# Mutations in a nanobody against the monooxygenase HmoA

An arginine marks the binding site on HmoA, a heme-degrading monooxygenase from Allocatelliglobosispora scoriae. With the neighbouring glutamate, it forms a charged patch on a largely helical surface rich in small and nonpolar residues. All complexes described here are computed models, and all outcomes are predictions rather than measurements.

Target sequence: MAIFDIVPGQEDDFAAAYEQGHHVLASTPGCHGVRMTRGIETPTRFILIVEWDSVQAHTQNFRESERFGVWRGLIGPYFATPPLMEHFIDVTAGAPVEEASLGH

Starting nanobody: QVQLQESGGGLVQAGGSLRLSCAASGSTSSIFLMGWYRQAPGKEREFVAGILSSGFTPYADSVKGRFTISRDNDTVYLQMNSLKPEDTAVYYCAALVLSPRNSREGPFYWGQGTQVTVSS

Co-folded model of the target and the binder:
């Protein structure tokens, strides 16, 4: 998970940069999905949720790779403050989820 | 497959300019990103500038305002102005391709490199 606080007035430009270049992140080996969200109460705050095989997949295959420089060049200009970056696991991991329940 | 051919490197005085070119050939319709990386002796290869298929141009902070990347069809150019001795490196053209079998996992393709030397 990453939290981005964006320079006020640059939110739409940030979102456009993400939409144009998110495959730099999403095509990383060990990445299984990316989701960028924008705050409703705080529209200058965005949360990026990335599904990784492991913390090592994020660090070794993305942050320590040629992909990371491209990513920072793409979105870095919009940061008001350094991003917060932390890793989480699902609390409900292993709980049964049926395909029909995904349609609620 | 994609093949990349760089040209335009050389020796230049500090404050000078060079223009690098990279011609892509082969299966170029799948290229998502073309760009430039550089490696100085004893250092890791670092990103310099890129151009996405959409036209967006990310830059490394160290070259922003001095270097300009552009594209004409399958050829990418790097205009390097106000060159400094610390810009001395082998410059590599790179392409990130979205794989036809797996569009989520694209390999990087690399050129042979071209030397840029900036004398003080």
């Amino acid at each position: 998970m990453a939290i981005f606080d964006i320079v006020p007035g640059q939110e739409d430009d940030f979102a456009a940069a993400y939409e144009q270049g998110h495959h730099v992140l999403a095509s990383t080996p060990g990445c299984h999905g990316v989701r960028m969200t924008r705050g409703i109460e705080t529209p200058t705050r965005f949360i990026l949720i990335v599904e990784w095989d492991s913390v090592q997949a994020h660090t070794q295959n993305f942050r320590e790779s040629e992909r990371f420089g491209v990513w920072r060049g793409l979105i870095g200009p919009y940061f008001a403050t350094p991003p917060l970056m932390e890793h989480f696991i699902d609390v409900t991991a292993g709980a049964p989820v049926e395909e029909a329940s995904l349609g609620h | 497959q994609v093949q990349l051919q760089e040209s335009g490197g050389g020796l230049v005085q500090a404050g000078g300019s060079l223009r690098l070119s990279c011609a892509a050939s082969g299966s170029t319709s799948s290229i998502f990103l073309m760009g430039w990386y550089r490696q100085a002796p004893g250092k890791e290869r670092e990103f310099v500038a890129g151009i996405l298929s959409s036209g967006f141009t990310p830059y490394a902070d160290s070259v922003k305002g001095r270097f300009t990347i552009s594209r004409d069809n399958d050829t990418v150019y790097l205009q390097m102005n106000s060159l400094k001795p610390e810009d001395t490196a082998v410059y590599y053209c790179a392409a990130l391709v979205l794989s036809p079998r797996n569009s989520r996992e694209g390999p990087f393709y690399w050129g042979q490199g071209t030397q840029v030397t900036v004398s003080s």

Numbering runs sequentially along each chain and follows no antibody convention. The arginine, target Arg67, meets Gly106 and Phe108 of the binder's CDR3 loop, while target Glu66 forms a salt bridge with framework Arg45. CDR1 covers target Gly21, His23, Val24 and Val70, and CDR2 lies over target Gln20 and Leu74. Each mutant is made from, and compared with, the best design so far, called the parent.

## Leu52 to Gly

Changing Leu52 to Gly in CDR2 is predicted to destabilize the complex severely. The leucine only grazes target Gln20, Gly21 and Leu74, yet without it the binder cannot be placed reliably. Glycine may loosen the loop as well as remove nonpolar surface.

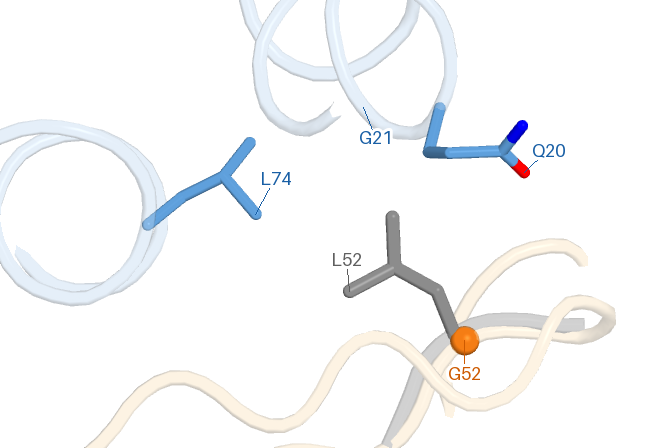
Leu52 to Gly, overlaid on the parent's pose near target Gln20, Gly21 and Leu74, with the old side chain gray, the new orange and target residues blue. Each close-up shows one of several predicted models, with close polar atoms joined by dashes; the discussion ignores those that don't recur across predictions.

## Leu96 to Ile

With Leu96 to Ile in CDR3, predicted binding is much weaker. Leucine lightly touches target Ser27 and Arg67, whereas isoleucine keeps no consistent contact, and the backbone hydrogen bond from binder Gly106 to Arg67 disappears. Since the two side chains are isomers, shape appears to matter here.

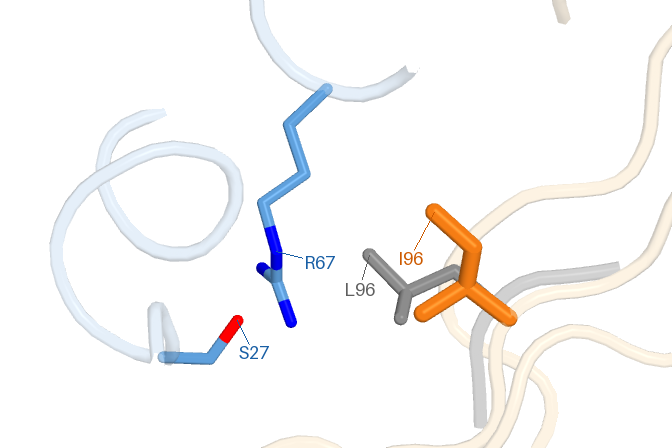
Leu96 to Ile beside target Ser27 and Arg67.

## Pro58 to Gly

Pro58 to Gly in CDR2 is predicted to be neutral, so the parent stays. Packing against target Gly73 and Leu74 fades, as does that of binder Ser54 on Gln20 and binder Phe56 on Ala16. New packing may compensate: binder Leu52 settles against target Gln20 and Leu74, and binder Glu105 against target Pro29.

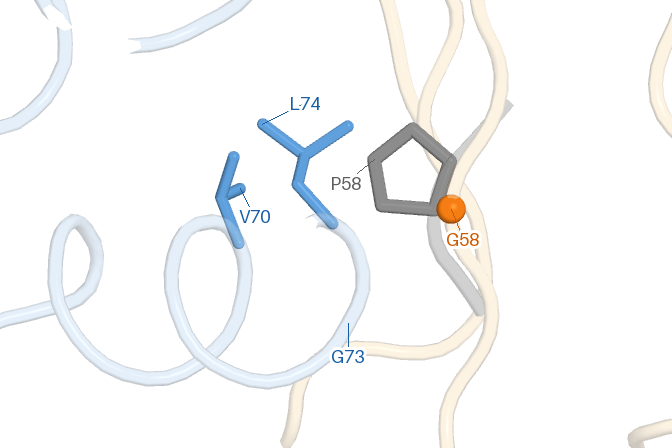
Pro58 to Gly beside target Val70, Gly73 and Leu74.

## Phe32 to Asn, Leu98 to Ile and Phe108 to Met

Combining Phe32 to Asn in CDR1 with Leu98 to Ile and Phe108 to Met in CDR3 sends computed binding sharply down. In the parent, Phe32 covers target Gly21, His23 and Val24, Leu98 meets His23, and Phe108 rests on Arg67. The mutant has no dependable bound arrangement. Losing both aromatic rings is a plausible cause, but the mutations cannot be judged separately.

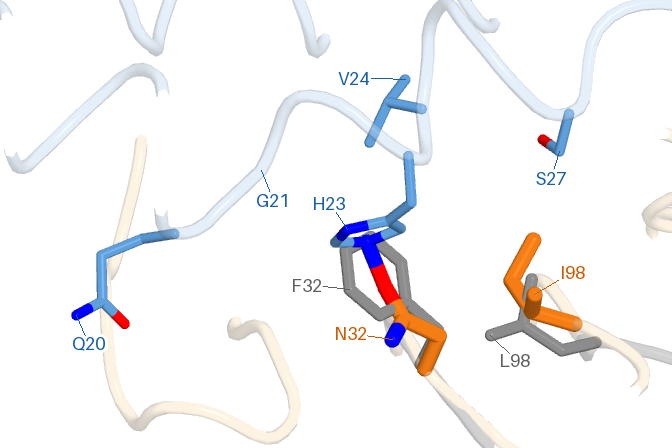
Phe32 to Asn and Leu98 to Ile near target Gly21, His23 and Val24.

## Ser54 to Thr

Predicted binding is essentially unchanged by Ser54 to Thr in CDR2, which is not kept. Threonine still lies against target Gln20 but lacks serine's hydrogen bond to it, suggesting that this bond contributes little or that the added methyl group offsets its loss.

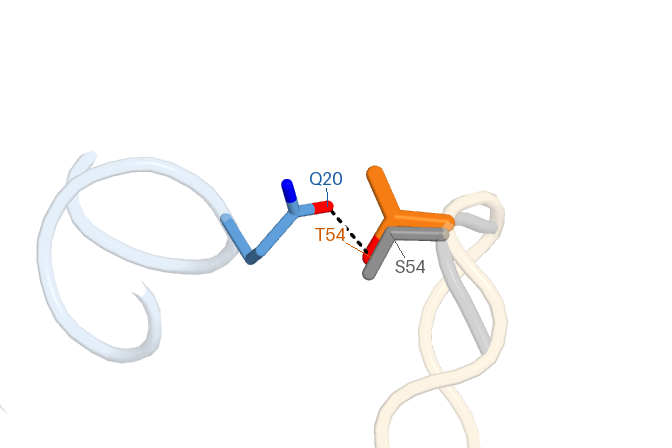
Ser54 to Thr beside target Gln20.

## Phe108 to Leu

The modelled interface deteriorates greatly with Phe108 to Leu. The phenyl ring lies against target Arg67, while leucine merely brushes target Glu66. Aromatic faces interact favorably with arginine's flat, positive guanidinium group, so hydrophobicity alone is probably insufficient here.

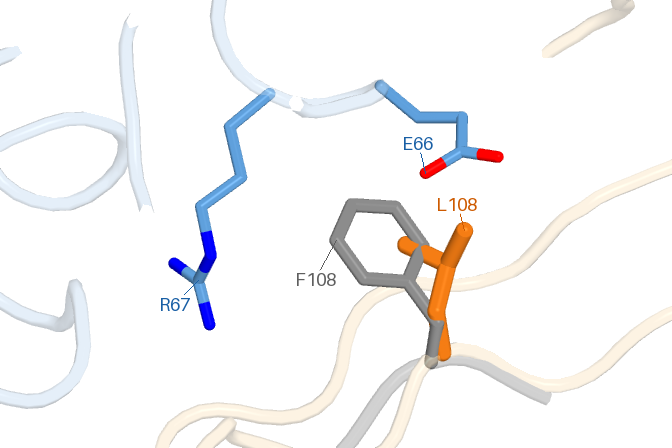
Phe108 to Leu beside target Glu66 and Arg67.

## Pro58 to Gly, Tyr59 to Phe and Leu96 to Ala

Together, Pro58 to Gly, Tyr59 to Phe and Leu96 to Ala are predicted to be strongly deleterious. In CDR2, position 58 loosens against target Gly73 and Leu74, and position 59 still skims Gly73. Ala96 loses leucine's light contacts with target Ser27 and Arg67. Binder Tyr37 and Leu52 gain packing, while Phe32 and Phe56 lose some. Because Gly58 alone is neutral, truncating Leu96 is a likely but unproven cause.

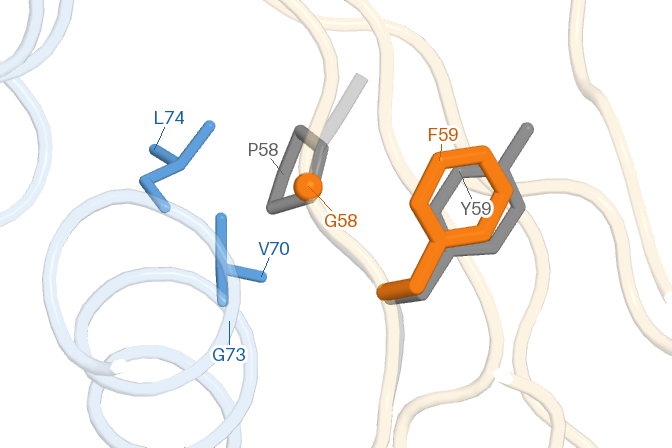
Pro58 to Gly and Tyr59 to Phe near target Val70, Gly73 and Leu74.

## Phe56 to Leu

Phe56 to Leu in CDR2 is predicted to stabilize the complex, and this mutant becomes the parent. Leucine gives up target Ala16 but retains Ala17, Gln20 and Leu74, and binder Leu52 now also packs against Leu74. The smaller side chain may let the loop fit more closely against the helices while keeping this patch covered.

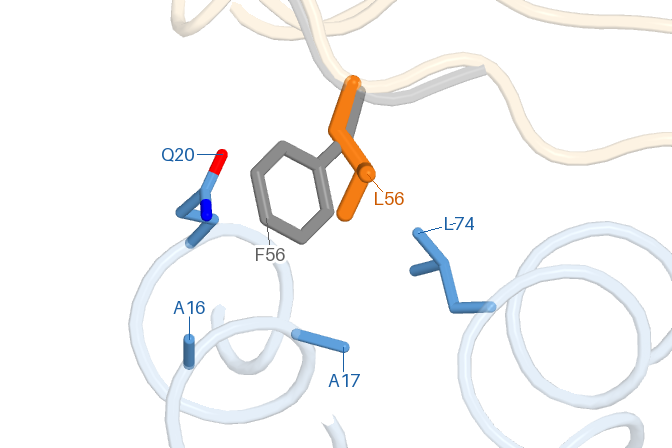
Phe56 to Leu among target Ala16, Ala17, Gln20 and Leu74.

## Ser54 to Asn, Pro58 to Trp and Glu105 to Gln

Computed binding falls steeply with Ser54 to Asn, Pro58 to Trp and Glu105 to Gln. The parent's Ser54 hydrogen-bonds to target Gln20, Pro58 sits on Gly73 and Leu74, and CDR3 Glu105 grazes Ser27. The mutant's placement is uncertain. Tryptophan may be too bulky so close to the helix, although its effect is not isolated.

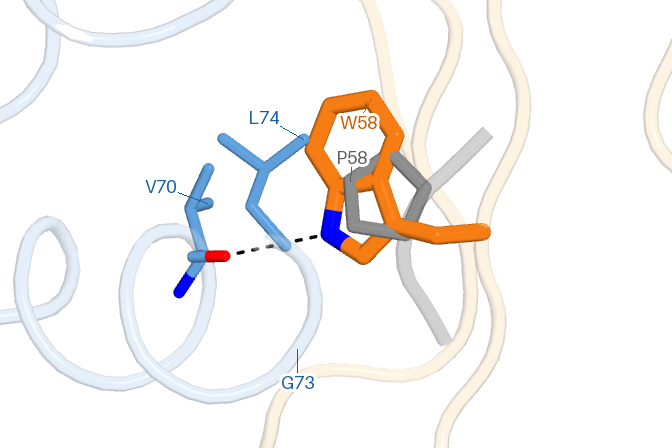
Pro58 to Trp beside target Val70, Gly73 and Leu74.

## Phe108 to Asp

Phe108 to Asp makes predicted binding far weaker. Although aspartate could in principle pair with target Arg67, it hardly reaches it. Binder Gly106 also loses its hydrogen bond to Arg67, and binder Arg104 its packing against target His32. As with leucine, the missing ring is the likely explanation.

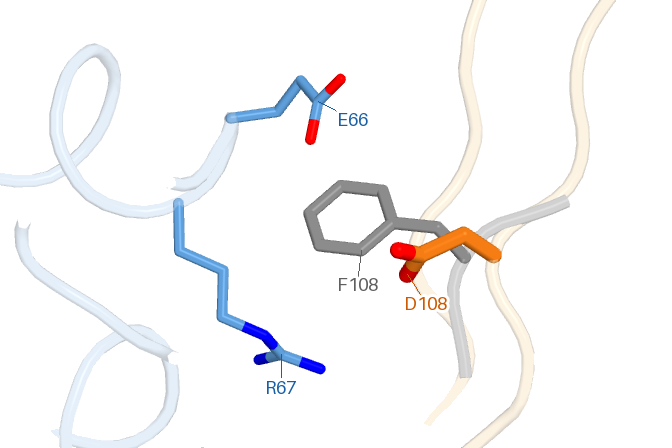
Phe108 to Asp beside target Glu66 and Arg67.

## Ser30 to Gly

Ser30 to Gly in CDR1 leaves computed binding about level and is not retained. Neither residue makes lasting contact with the target, consistent with a position outside the interface.

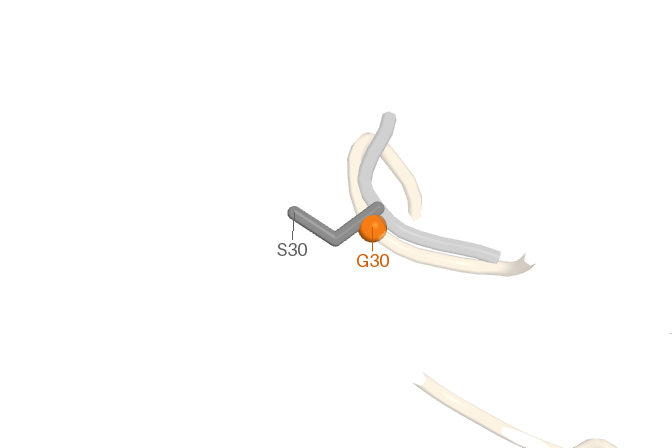
Ser30 to Gly, with no target residue near enough to draw.

## Ser54 to Asp, Leu96 to Asp and Arg104 to Phe

The mutant carrying Ser54 to Asp, Leu96 to Asp and Arg104 to Phe is predicted to bind much more weakly. In the parent, Ser54 bonds to target Gln20, Leu96 skims Val24, Ser27 and Arg67, and Arg104 leans on His32. No reliable binding mode emerges for the mutant. Placing a charge where Leu96 sits could be costly, but any of the mutations may contribute.

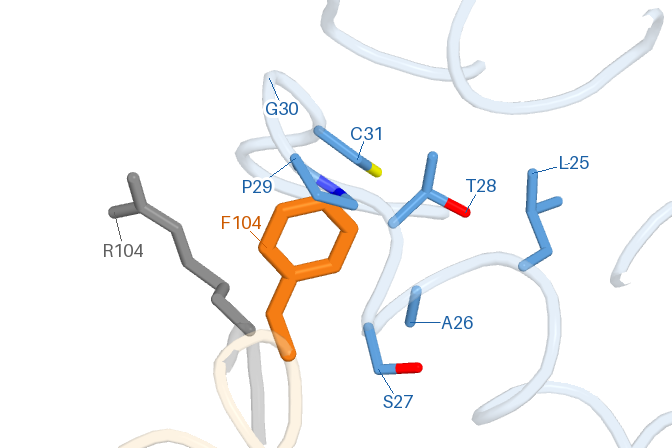
Arg104 to Phe, overlaid on the parent's pose beside target Leu25 through Cys31.

## Tyr59 to Trp

Tyr59 to Trp is predicted to be neutral and is left behind. Either ring makes only glancing contact with target Gly73, so the extra bulk seems to find little to engage. Binder Leu52 loses its packing against target Leu74 without evident cost.

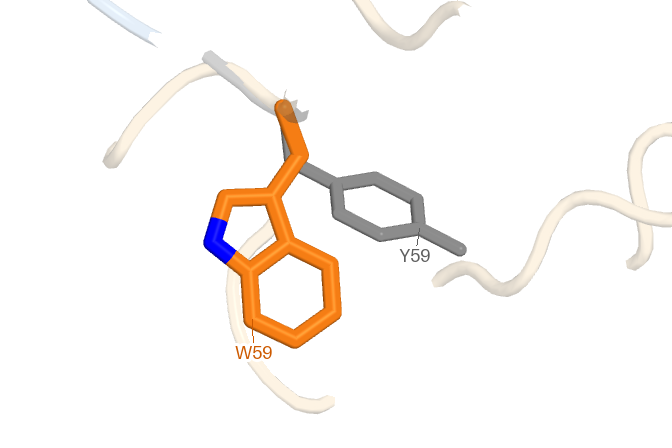
Tyr59 to Trp, with no target residue within drawing range.

## Ser99 to Asn

The modelled interface fares about the same with Ser99 to Asn in CDR3, and the parent stands. Neither side chain steadily engages the target. Binder Arg104 stops packing against target His32, which suggests that this contact is dispensable.

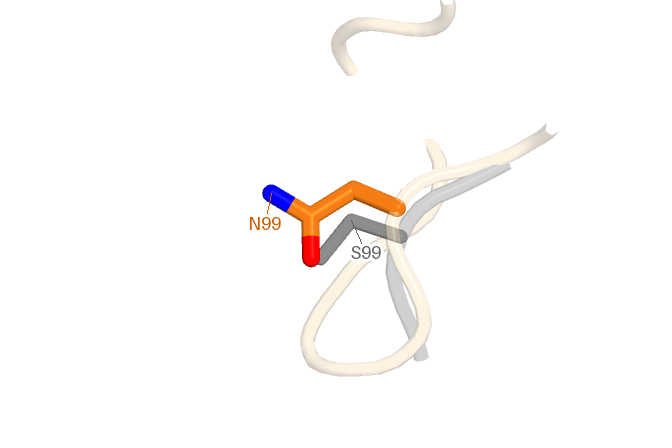
Ser99 to Asn, with no target residue close enough to show.

## Leu96 to Val

Leu96 to Val is predicted to destabilize the complex greatly. Leucine's light contacts with target Val24, Ser27 and Arg67 give way to an uncertain placement of the whole binder. Those contacts alone do not explain so large an effect; leucine's length and branching may also support the conformation of CDR3.

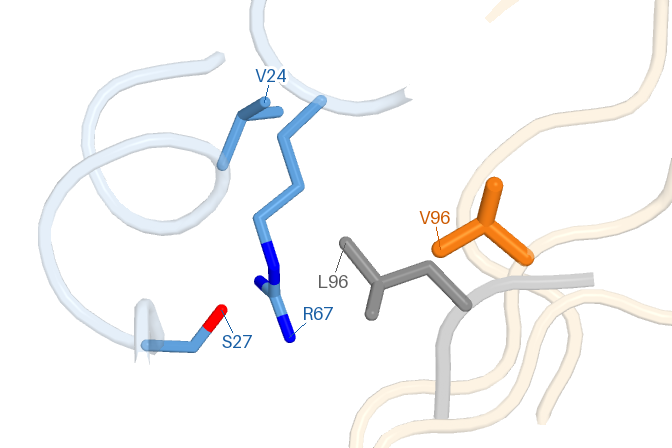
Leu96 to Val near target Val24, Ser27 and Arg67.

## Leu56 to Phe, Arg104 to Ser and Gly106 to Asp

With Leu56 to Phe, Arg104 to Ser and Gly106 to Asp, the modelled interface deteriorates severely. Phe56 regains target Ala16, but Ser104 loses target His32 and Asp106 lacks the backbone hydrogen bond to target Arg67. The binder shifts, and its Phe32 and Ser54 no longer pack against Gly21 and Gln20, respectively. The reversion undoes an earlier gain, and replacing glycine may also distort CDR3, though their shares are unresolved.

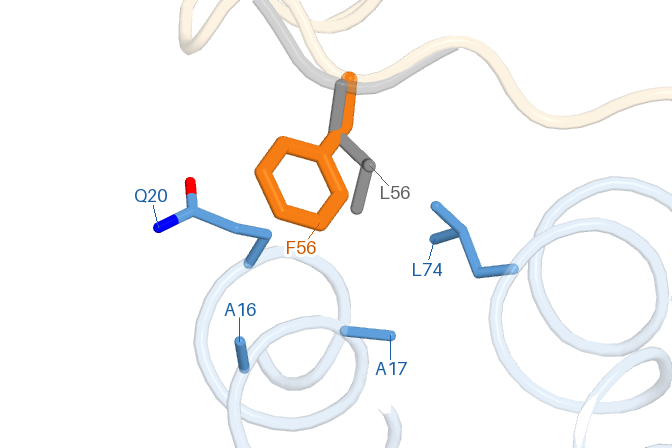
Leu56 to Phe among target Ala16, Ala17, Gln20 and Leu74.

## Pro58 to Gly, Glu105 to Ile and Pro107 to Glu

With Pro58 to Gly, Glu105 to Ile and Pro107 to Glu, computed binding goes up, and all three join Leu56 in the new parent. Gly58 has looser contact than proline with target Gly73 and Leu74, and Ile105 grazes target Ser27 just as glutamate does. Glu107 lightly touches target Arg67, where proline has no steady contact. Binder Arg104 no longer packs against target His32.

A negative charge near Arg67 may help, as may freeing the loops from two prolines. These faint contacts do not settle the cause, and no single mutation can be credited.

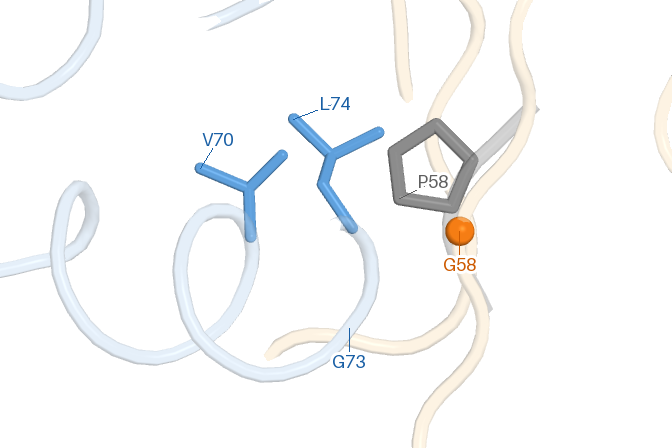
Pro58 to Gly near target Val70, Gly73 and Leu74.

## Tyr59 to Phe

Tyr59 to Phe has little effect on predicted binding and is not adopted. Both rings just reach target Gly73, so the hydroxyl appears unnecessary. This supports the suspicion that Ala96 is the harmful mutation in the earlier combination containing Phe59.

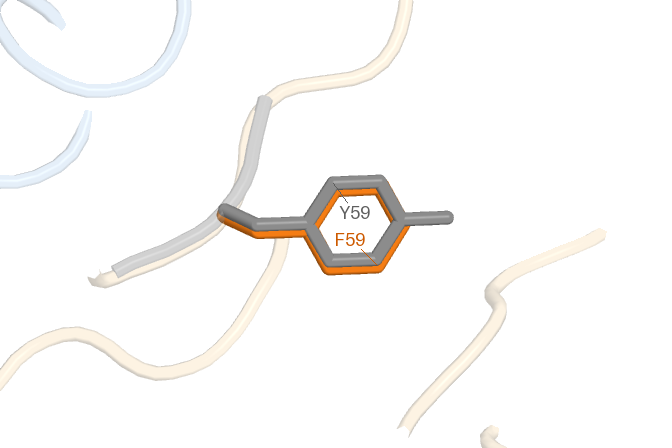
Tyr59 to Phe, with no target residue near enough to include.

## Arg104 to His

Arg104 to His in CDR3 is predicted to be neutral, leaving the parent in place. Arginine hydrogen-bonds to the backbone of target His32, whereas histidine bonds to that of target Ala26. One backbone interaction apparently substitutes for the other.

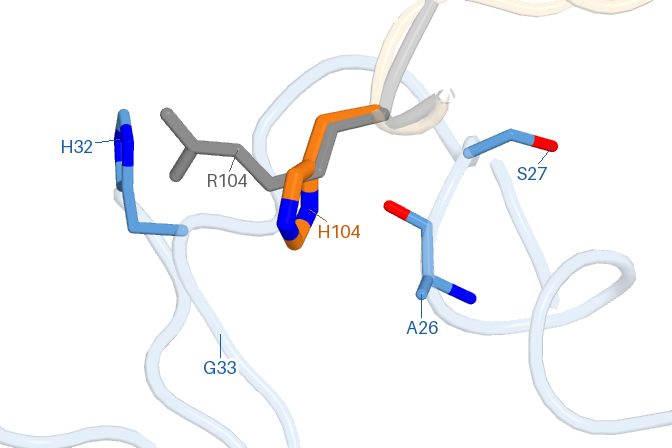
Arg104 to His near target Ala26, Ser27, His32 and Gly33.

## The design with Leu56, Gly58, Ile105 and Glu107

The best design carries Phe56 to Leu, Pro58 to Gly, Glu105 to Ile and Pro107 to Glu. Its predicted binding is far stronger than that of the starting nanobody, and its interface is modelled with confidence.

Final nanobody: QVQLQESGGGLVQAGGSLRLSCAASGSTSSIFLMGWYRQAPGKEREFVAGILSSGLTGYADSVKGRFTISRDNDTVYLQMNSLKPEDTAVYYCAALVLSPRNSRIGEFYWGQGTQVTVSS

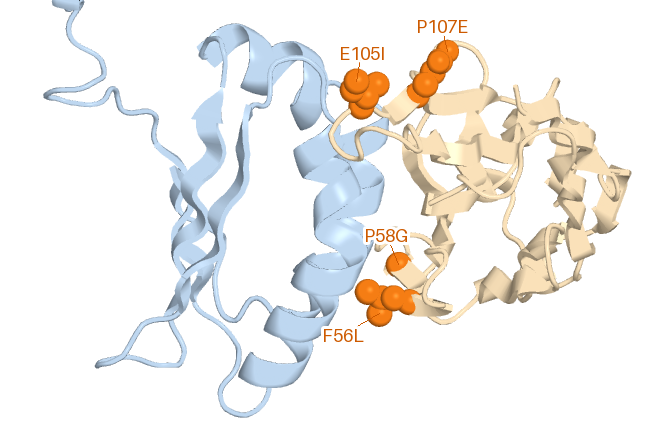
The final complex, with the target pale blue, the binder pale orange and side chains that differ from the start as orange spheres.

## What the predictions favor against HmoA

At target Glu66 and Arg67, the predictions favor an aromatic ring at binder position 108, accompanied by the backbone hydrogen bond from Gly106. Binder position 96, which packs against target Val24 in the final design, favors leucine even over isoleucine or valine. Framework Tyr37, Arg45 and Trp110 surround Glu66, and binder Leu33 and Phe47 cover target Val70, although these positions are untested. Binder Phe32 and Leu98 supply nonpolar cover around target His23, but are changed only in combination.

Around target Ala17, Gln20 and Leu74, the models favor leucines at binder positions 52 and 56, with serine or threonine at 54. Gly58, Ile105 and Glu107 are favored as a set, while positions 30, 59, 99 and 104 tolerate the single mutations tried. The predictions argue against removing the ring at 108, reshaping Leu96 or reducing Leu52 to glycine, even where a leucine seems hardly to touch the target.